Researcher: How does a nanobody grip a surface where greasy side chains, charged groups and exposed backbone lie side by side? That is the problem posed by this site on a DUF493 domain-containing protein from Reichenbachiellaceae.

The target is: MSWDEKAFVEKLEGTHDFPDNYTFKFIVKPEHQPKVEALLPGAEIKLKPSSGNKYVSITLNQKMNSSQEVVEVYKQANKIEGIIAL

The starting nanobody is: QVQLVESGGGLVQPGGSLRLSCAASGFTFSLYNMNWVRQPPGKGLEWVSDIGFIGGKTTYADSVEGRFTIIRDNDKKMVYLQMTSLKTEDTAVYYCARGRDDDDFQDPLSYLDYEGQGTQVTVSS

Predicted complex (target, then binder):
Amino acid sequence: MSWDEKAFVEKLEGTHDFPDNYTFKFIVKPEHQPKVEALLPGAEIKLKPSSGNKYVSITLNQKMNSSQEVVEVYKQANKIEGIIAL
Amino acid sequence: QVQLVESGGGLVQPGGSLRLSCAASGFTFSLYNMNWVRQPPGKGLEWVSDIGFIGGKTTYADSVEGRFTIIRDNDKKMVYLQMTSLKTEDTAVYYCARGRDDDDFQDPLSYLDYEGQGTQVTVSS
């Protein structure tokens, strides 16, 4: 499954002036939570259970230096089984 | 104007199959998560499935996992729900919903945009 990286970069640059804070939100099964946290060591993290504890919502907030750096995080996240980016 | 138009519902027997379609327009489809939700007769909305805009990752409610498959086609701006092994409890109006890019995700139903009329699925002997 491909994704429209070009359109995404255009949206990022239209809504942020990098370096800027960026909020990542991901939904995973709880066994994958450590993999998500490892994407951004040192990020501010919020955790919320979802769907009767079948999933966990993970919010990561961090200053990002460029739209390319944000895209790289999503590329790494996409390797995690069953991850949904919000 | 955001539009979501569901179709493909109908009457099927238990154990049958059906494919629902959702035609989307009025927004950059490739940048949004897309969802199916349903409303059984006399009940509230029940989340069914989500498909992500990055990598096409999918999640499912326990009640449908293994029987339903959500699919997207970014070129055609379509979302599908392939349903198999249908049960009488799958009887509902099915809605396609656009995921919001809001900050909090505690309840999938709260962060969905509903624009379509829905499509009726009836599973009956």

Modeller: Every structure and outcome here is a computed prediction, and none is measured in an experiment. Residues are numbered sequentially along each chain, without an antibody numbering scheme. Each round makes a swap in the current lead, the best design so far, and is judged against it.

Researcher: Does N33Y reduce the binder's hold on the target?

Modeller: Yes, the predicted hold is reduced. N33, by the binder's first loop, hydrogen-bonds to the backbone of target A85. With tyrosine there is no reliable pose to inspect, but its ring is probably too long to preserve that bond.

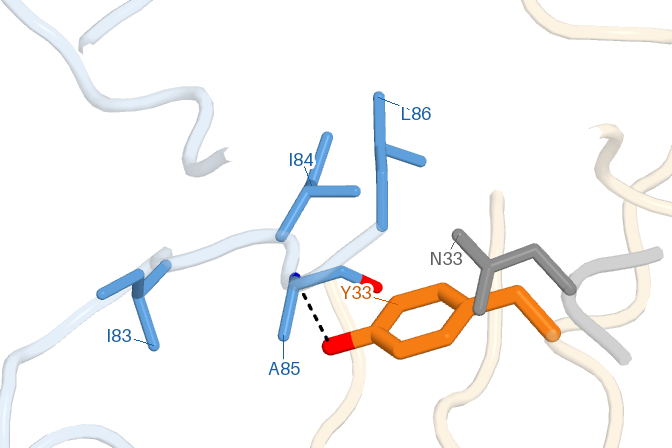
N33Y near target I83, I84, A85 and L86, with the old side chain gray, the new one orange and target residues blue. In every panel, a dashed line is a polar contact in that particular model; only those that persist from model to model count as bonds in the text.

Researcher: Predict the consequence of F53D for target engagement.

Modeller: Probably weaker engagement. F53, in the binder's second loop, rests against F8 on a target helix. The aspartate variant cannot be placed with confidence, though a small charged group is a plausible misfit beside an aromatic ring.

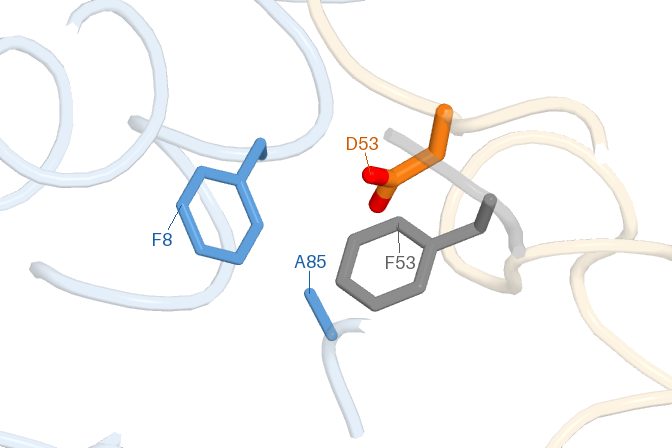
F53D with target F8 and A85.

Researcher: Does L31A make this a better binder?

Modeller: No, it is predicted to be a worse one. L31, in the binder's first loop, lies against A7, F8 and K11 of that same target helix. The new pose is uncertain, and alanine presumably lacks the reach to cover this patch.

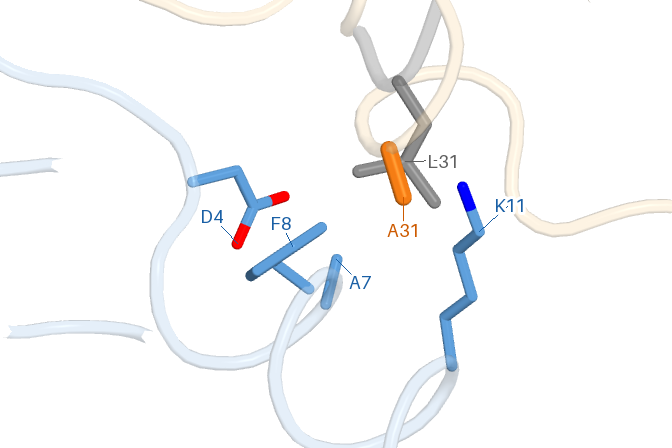
L31A with target D4, A7, F8 and K11.

Researcher: Does F105P loosen the hold?

Modeller: No, the modelled hold is about the same. F105, in the binder's third loop, touches I27 on a target strand, whereas proline makes no consistent contact. That suggests the ring gives little net benefit here. The starting design remains the current lead.

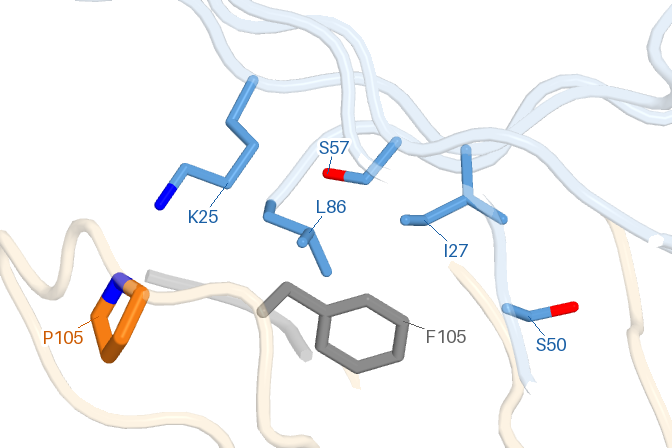
F105P with target K25, I27, S50, S57 and L86.

Researcher: What should G55M do to engagement?

Modeller: Much stronger engagement is predicted, and this becomes the current lead. Glycine in the binder's second loop only grazes target M1, W3 and N78, while methionine settles against target W3 and K75. Elsewhere, binder I54 reaches target F8, binder K57 hydrogen-bonds to the backbone of target I80, and binder D103 forms a salt bridge with target K25. The added side chain may fill a gap and seat the whole binder better.

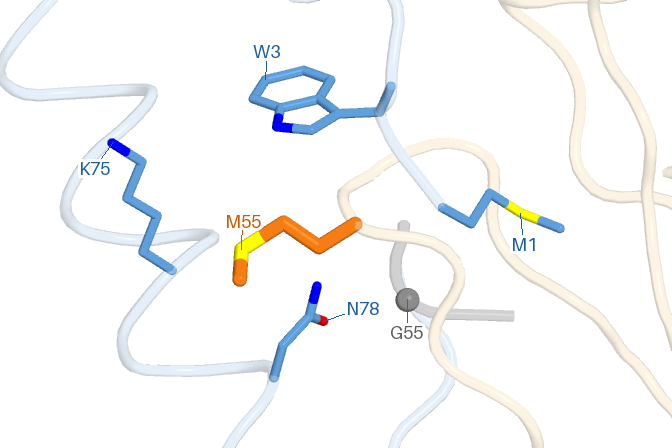
G55M with target M1, W3, K75 and N78.

Researcher: Is the binder better with L31D?

Modeller: No, it is predicted to be worse. Leucine's packing against target A7 and F8 gives way to a salt bridge with target K11. Binder M55 gains target Y74, but binder F53 leaves target F8, and the hydrogen bonds from binder S30 to target D4 and from binder I54's backbone to target N78 disappear. The charge pair apparently cannot repay those losses.

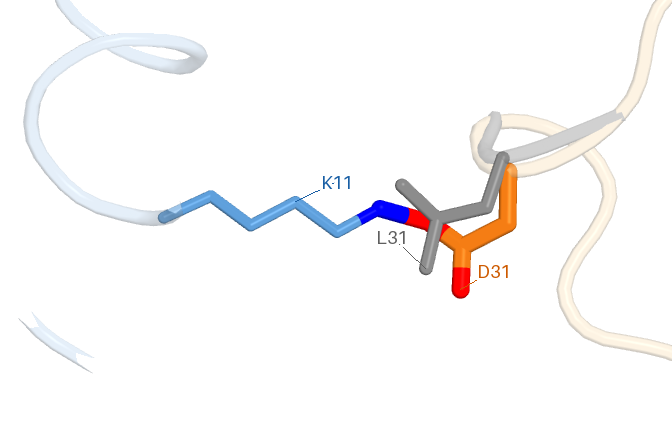
L31D with target K11, the old binder overlaid on the new pose.

Researcher: Does F53W weaken the grip?

Modeller: Yes, the computed grip is weaker. Tryptophan keeps phenylalanine's contact with target F8 and adds target W3, but neighbouring binder I54 loses its own contact with F8. The larger ring may crowd a cluster that already fits.

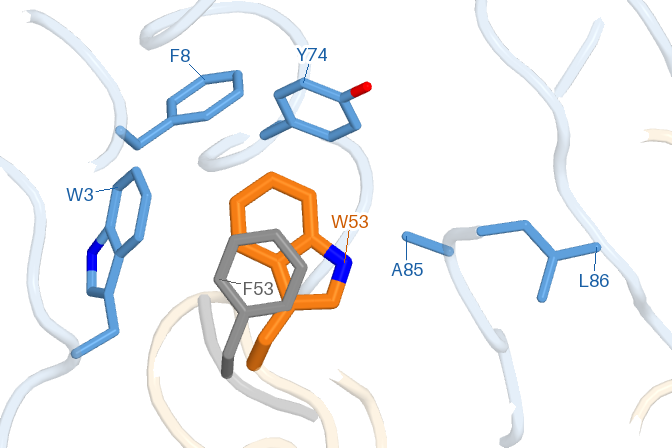
F53W with target W3, F8, Y74, A85 and L86.

Researcher: What is the forecast for engagement with F105V?

Modeller: Probably much stronger engagement, so the swap joins G55M in the current lead. Before it, F105 lies against target I27, S50, Y55 and S57. Valine keeps I27, adds target L86 and makes a backbone hydrogen bond to S57. Binder D101 now meets target K25, and binder Q106 and D107 meet target S50, although binder Y111 leaves target I27.

A compact, branched residue may let the loop lie closer to the target's strands. Proline is also compact, but it restricts the backbone and has no amide hydrogen to donate, which could be why it brings no gain in the starting design.

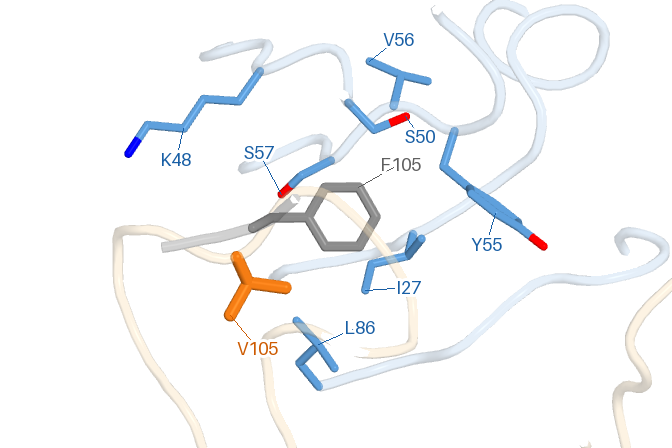
F105V with target I27, K48, S50, Y55, S57 and L86.

Researcher: Does K57Y improve the binder?

Modeller: No, the prediction is far worse. Binder K57 leans on target N78 and hydrogen-bonds to the backbone of target N78 and I80. The tyrosine variant has no trustworthy pose. Lysine's flexible, positive tip likely suits the carbonyls exposed at the end of a helix in a way that a rigid ring cannot.

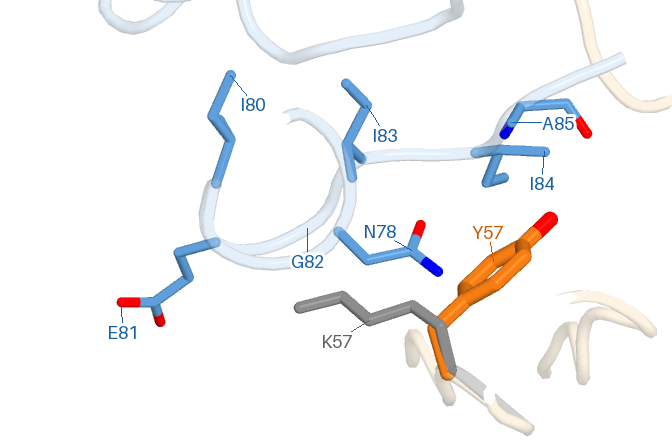
K57Y with target N78, I80, E81, G82 and I83, the variant overlaid on the earlier design's pose.

Researcher: Does D107M reduce the hold?

Modeller: Yes, the predicted hold falls sharply. D107, in the binder's third loop, sits against target S50 and Y55, while methionine merely brushes target I27, S50 and S51. Binder D101 loses its packing and salt bridge with target K25, and binder D103 loses a backbone hydrogen bond to target K48. The aspartate may help shape the loop for its neighbours.

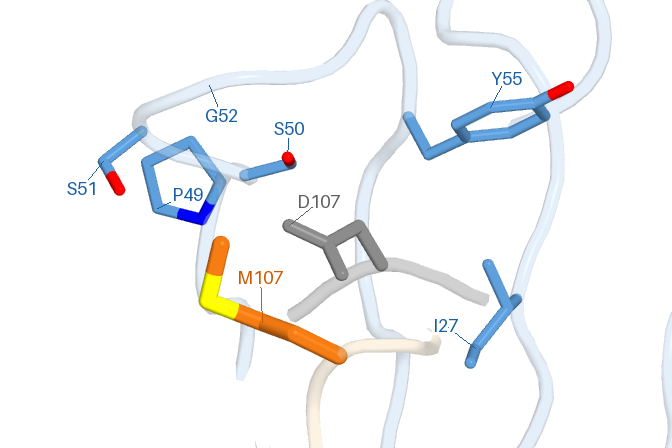
D107M with target I27, S50, S51 and Y55.

Researcher: Predict how M55E affects engagement.

Modeller: Probably stronger engagement, and the current lead now carries E55 with V105. Methionine touches target W3, K75 and N78. Glutamate keeps the packing against W3 and K75 and hydrogen-bonds to N78, though binder D107 slips off target S50. Its carbon stem seems to supply the reach that glycine lacks, while its tip suits these polar surroundings better than methionine's.

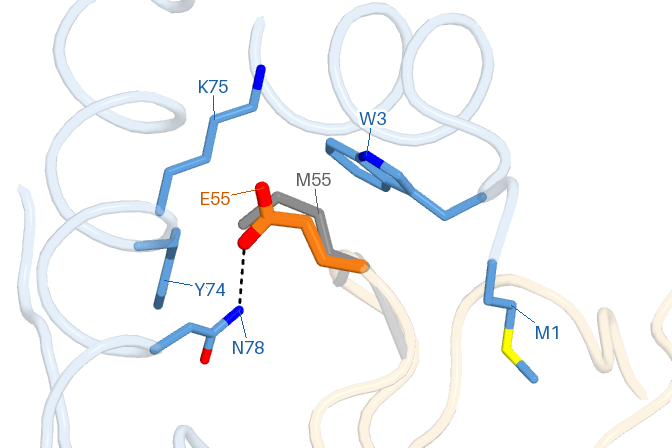
M55E with target M1, W3, Y74, K75 and N78.

Researcher: Does D107K make a better binder?

Modeller: No, a worse one is predicted. Aspartate rests on target Y55, but lysine finds no lasting partner. The salt bridge from binder D104 to target K48 goes, as do binder V105's packing against target I27 and its backbone bond to target S57. As with methionine, the losses spread along the loop, which fits a structural role for aspartate.

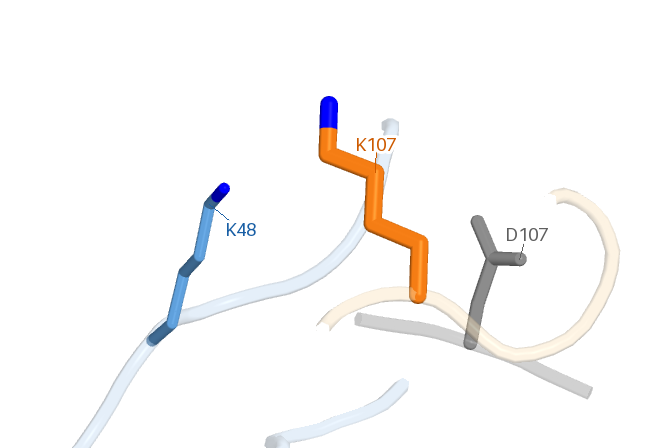
D107K with target K48, the old binder overlaid on the new pose.

Researcher: Does F53L cost the binder any of its hold?

Modeller: Yes, the modelled hold is reduced. Leucine touches target F8 just as phenylalanine does. Binder I54 gains target K75, while binder E55 loses its hydrogen bond to target N78. The contacts explain this only partly, but with aspartate and tryptophan also faring worse, an aromatic ring of phenylalanine's size seems preferred.

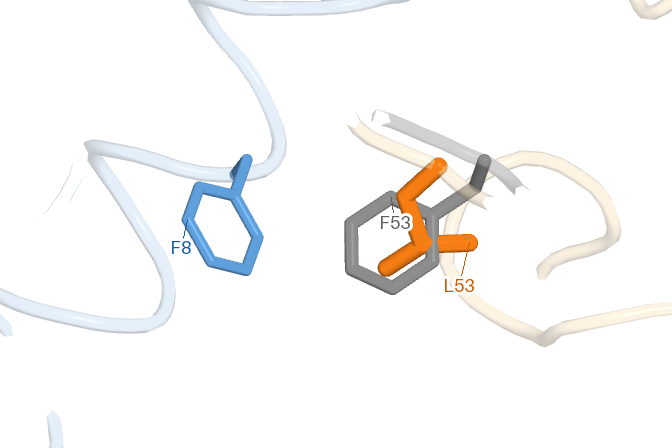
F53L with target F8.

Researcher: What do you expect of engagement after L31Y?

Modeller: I expect much weaker engagement. Tyrosine gives up leucine's contacts with target A7 and F8 for packing and a backbone hydrogen bond with target K11. Binder D107 regains target S50, but binder D103 loses its salt bridge to target K25. The ring may be too bulky for the spot that leucine occupies.

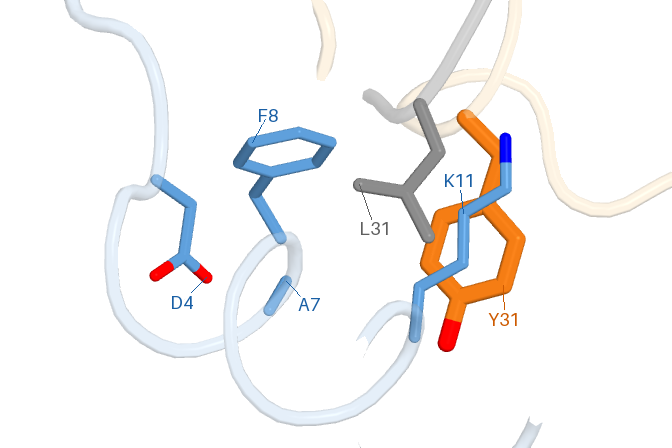
L31Y with target D4, A7, F8 and K11.

Researcher: Is the binder any better with Q106D?

Modeller: No, it is predicted to be about the same, and the current lead keeps Q106. Either residue in this third-loop position lies against target K48 and S50. A negative charge beside that lysine brings no evident advantage.

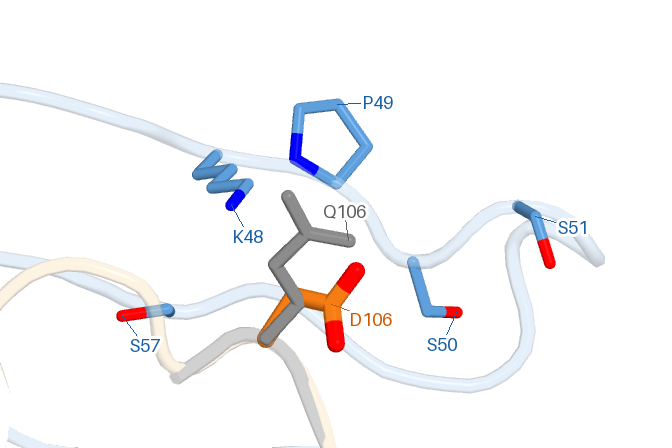
Q106D with target K48, P49, S50, S51 and S57.

Researcher: Does L31K loosen the grip?

Modeller: Yes, the predicted grip is far weaker. Leucine covers target A7 and F8, and with lysine no dependable pose emerges. A positive charge probably suits neither that nonpolar patch nor nearby target K11. Every round at this position points toward a medium-sized hydrophobic side chain.

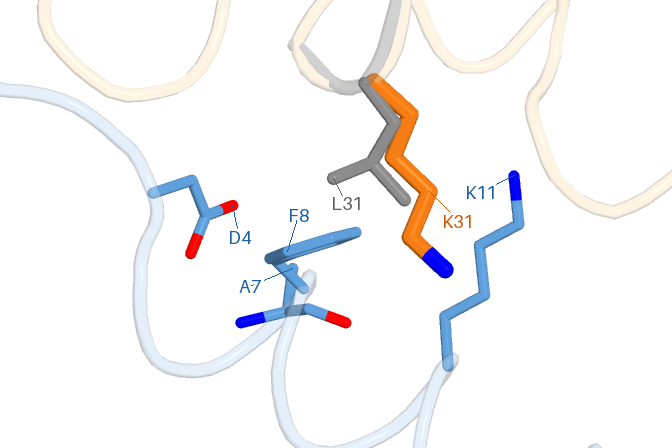
L31K with target D4, A7, F8 and K11, the variant overlaid on the earlier design's pose.

Researcher: Predict the effect of D50L on engagement.

Modeller: Probably much weaker engagement. Binder position 50, on the strand before the second loop, touches target I84 with either residue. Binder S30 and L31 gain packing against target D4 and K11 respectively, and binder E65 moves away from the like charge of target E81. However, binder W47 loses target I84 and binder I54 loses target F8. The binder may shift on the site, though these contacts do not account for so large a drop.

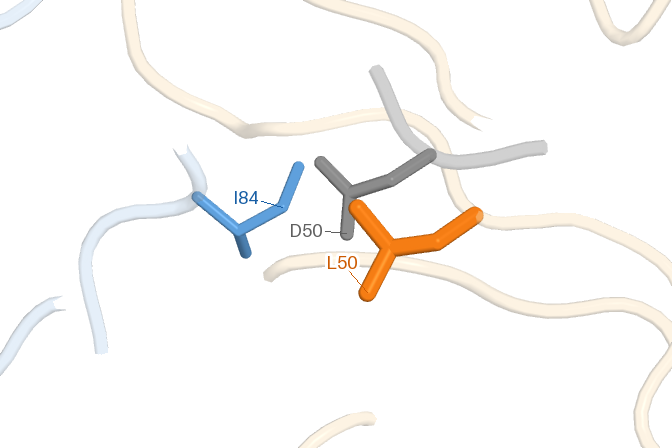
D50L with target I84.

Researcher: Which design ranks highest overall?

Modeller: The one carrying G55E+F105V relative to the start. It is predicted to bind far better than the starting nanobody, and its interface is modelled with confidence.

Its sequence is: QVQLVESGGGLVQPGGSLRLSCAASGFTFSLYNMNWVRQPPGKGLEWVSDIGFIEGKTTYADSVEGRFTIIRDNDKKMVYLQMTSLKTEDTAVYYCARGRDDDDVQDPLSYLDYEGQGTQVTVSS

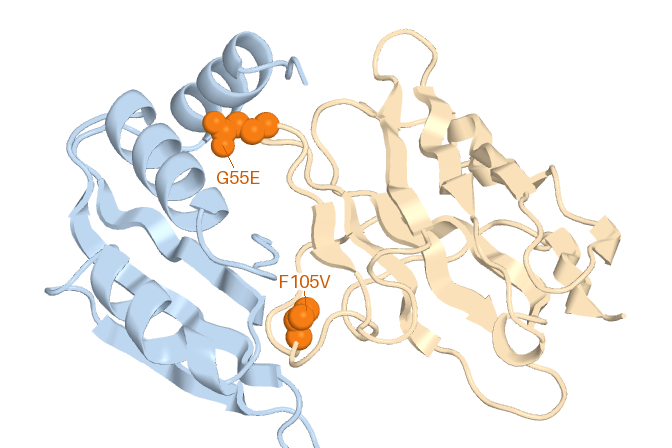
The whole final complex, with the target pale blue, the binder pale orange and the side chains of G55E+F105V as orange spheres.

Researcher: So what does this target want from a binder?

Modeller: On the helical side, the predictions favor closely fitted hydrophobic cover for target F8, supplied by binder L31, F53 and I54. They favor a binder residue at 55 long enough to reach target W3 and K75, with glutamate the best of those tried. Exposed target backbone calls for hydrogen-bonding partners: binder N33 for target A85, and binder K57 for target N78 and I80.

Along the strands, they favor compact valine at binder 105, against target I27 and L86, and aspartate at binder 107, beside target Y55. Binder D103 and D104 pair with target K25 and K48, while binder 106 accepts glutamine or aspartate.

The predictions argue against shrinking, enlarging or charging binder L31 and F53, putting tyrosine at 33 or 57, placing methionine or lysine at 107, and replacing D50 with leucine. They favor judging each swap by the whole interface, since a new contact can come at the expense of its neighbours.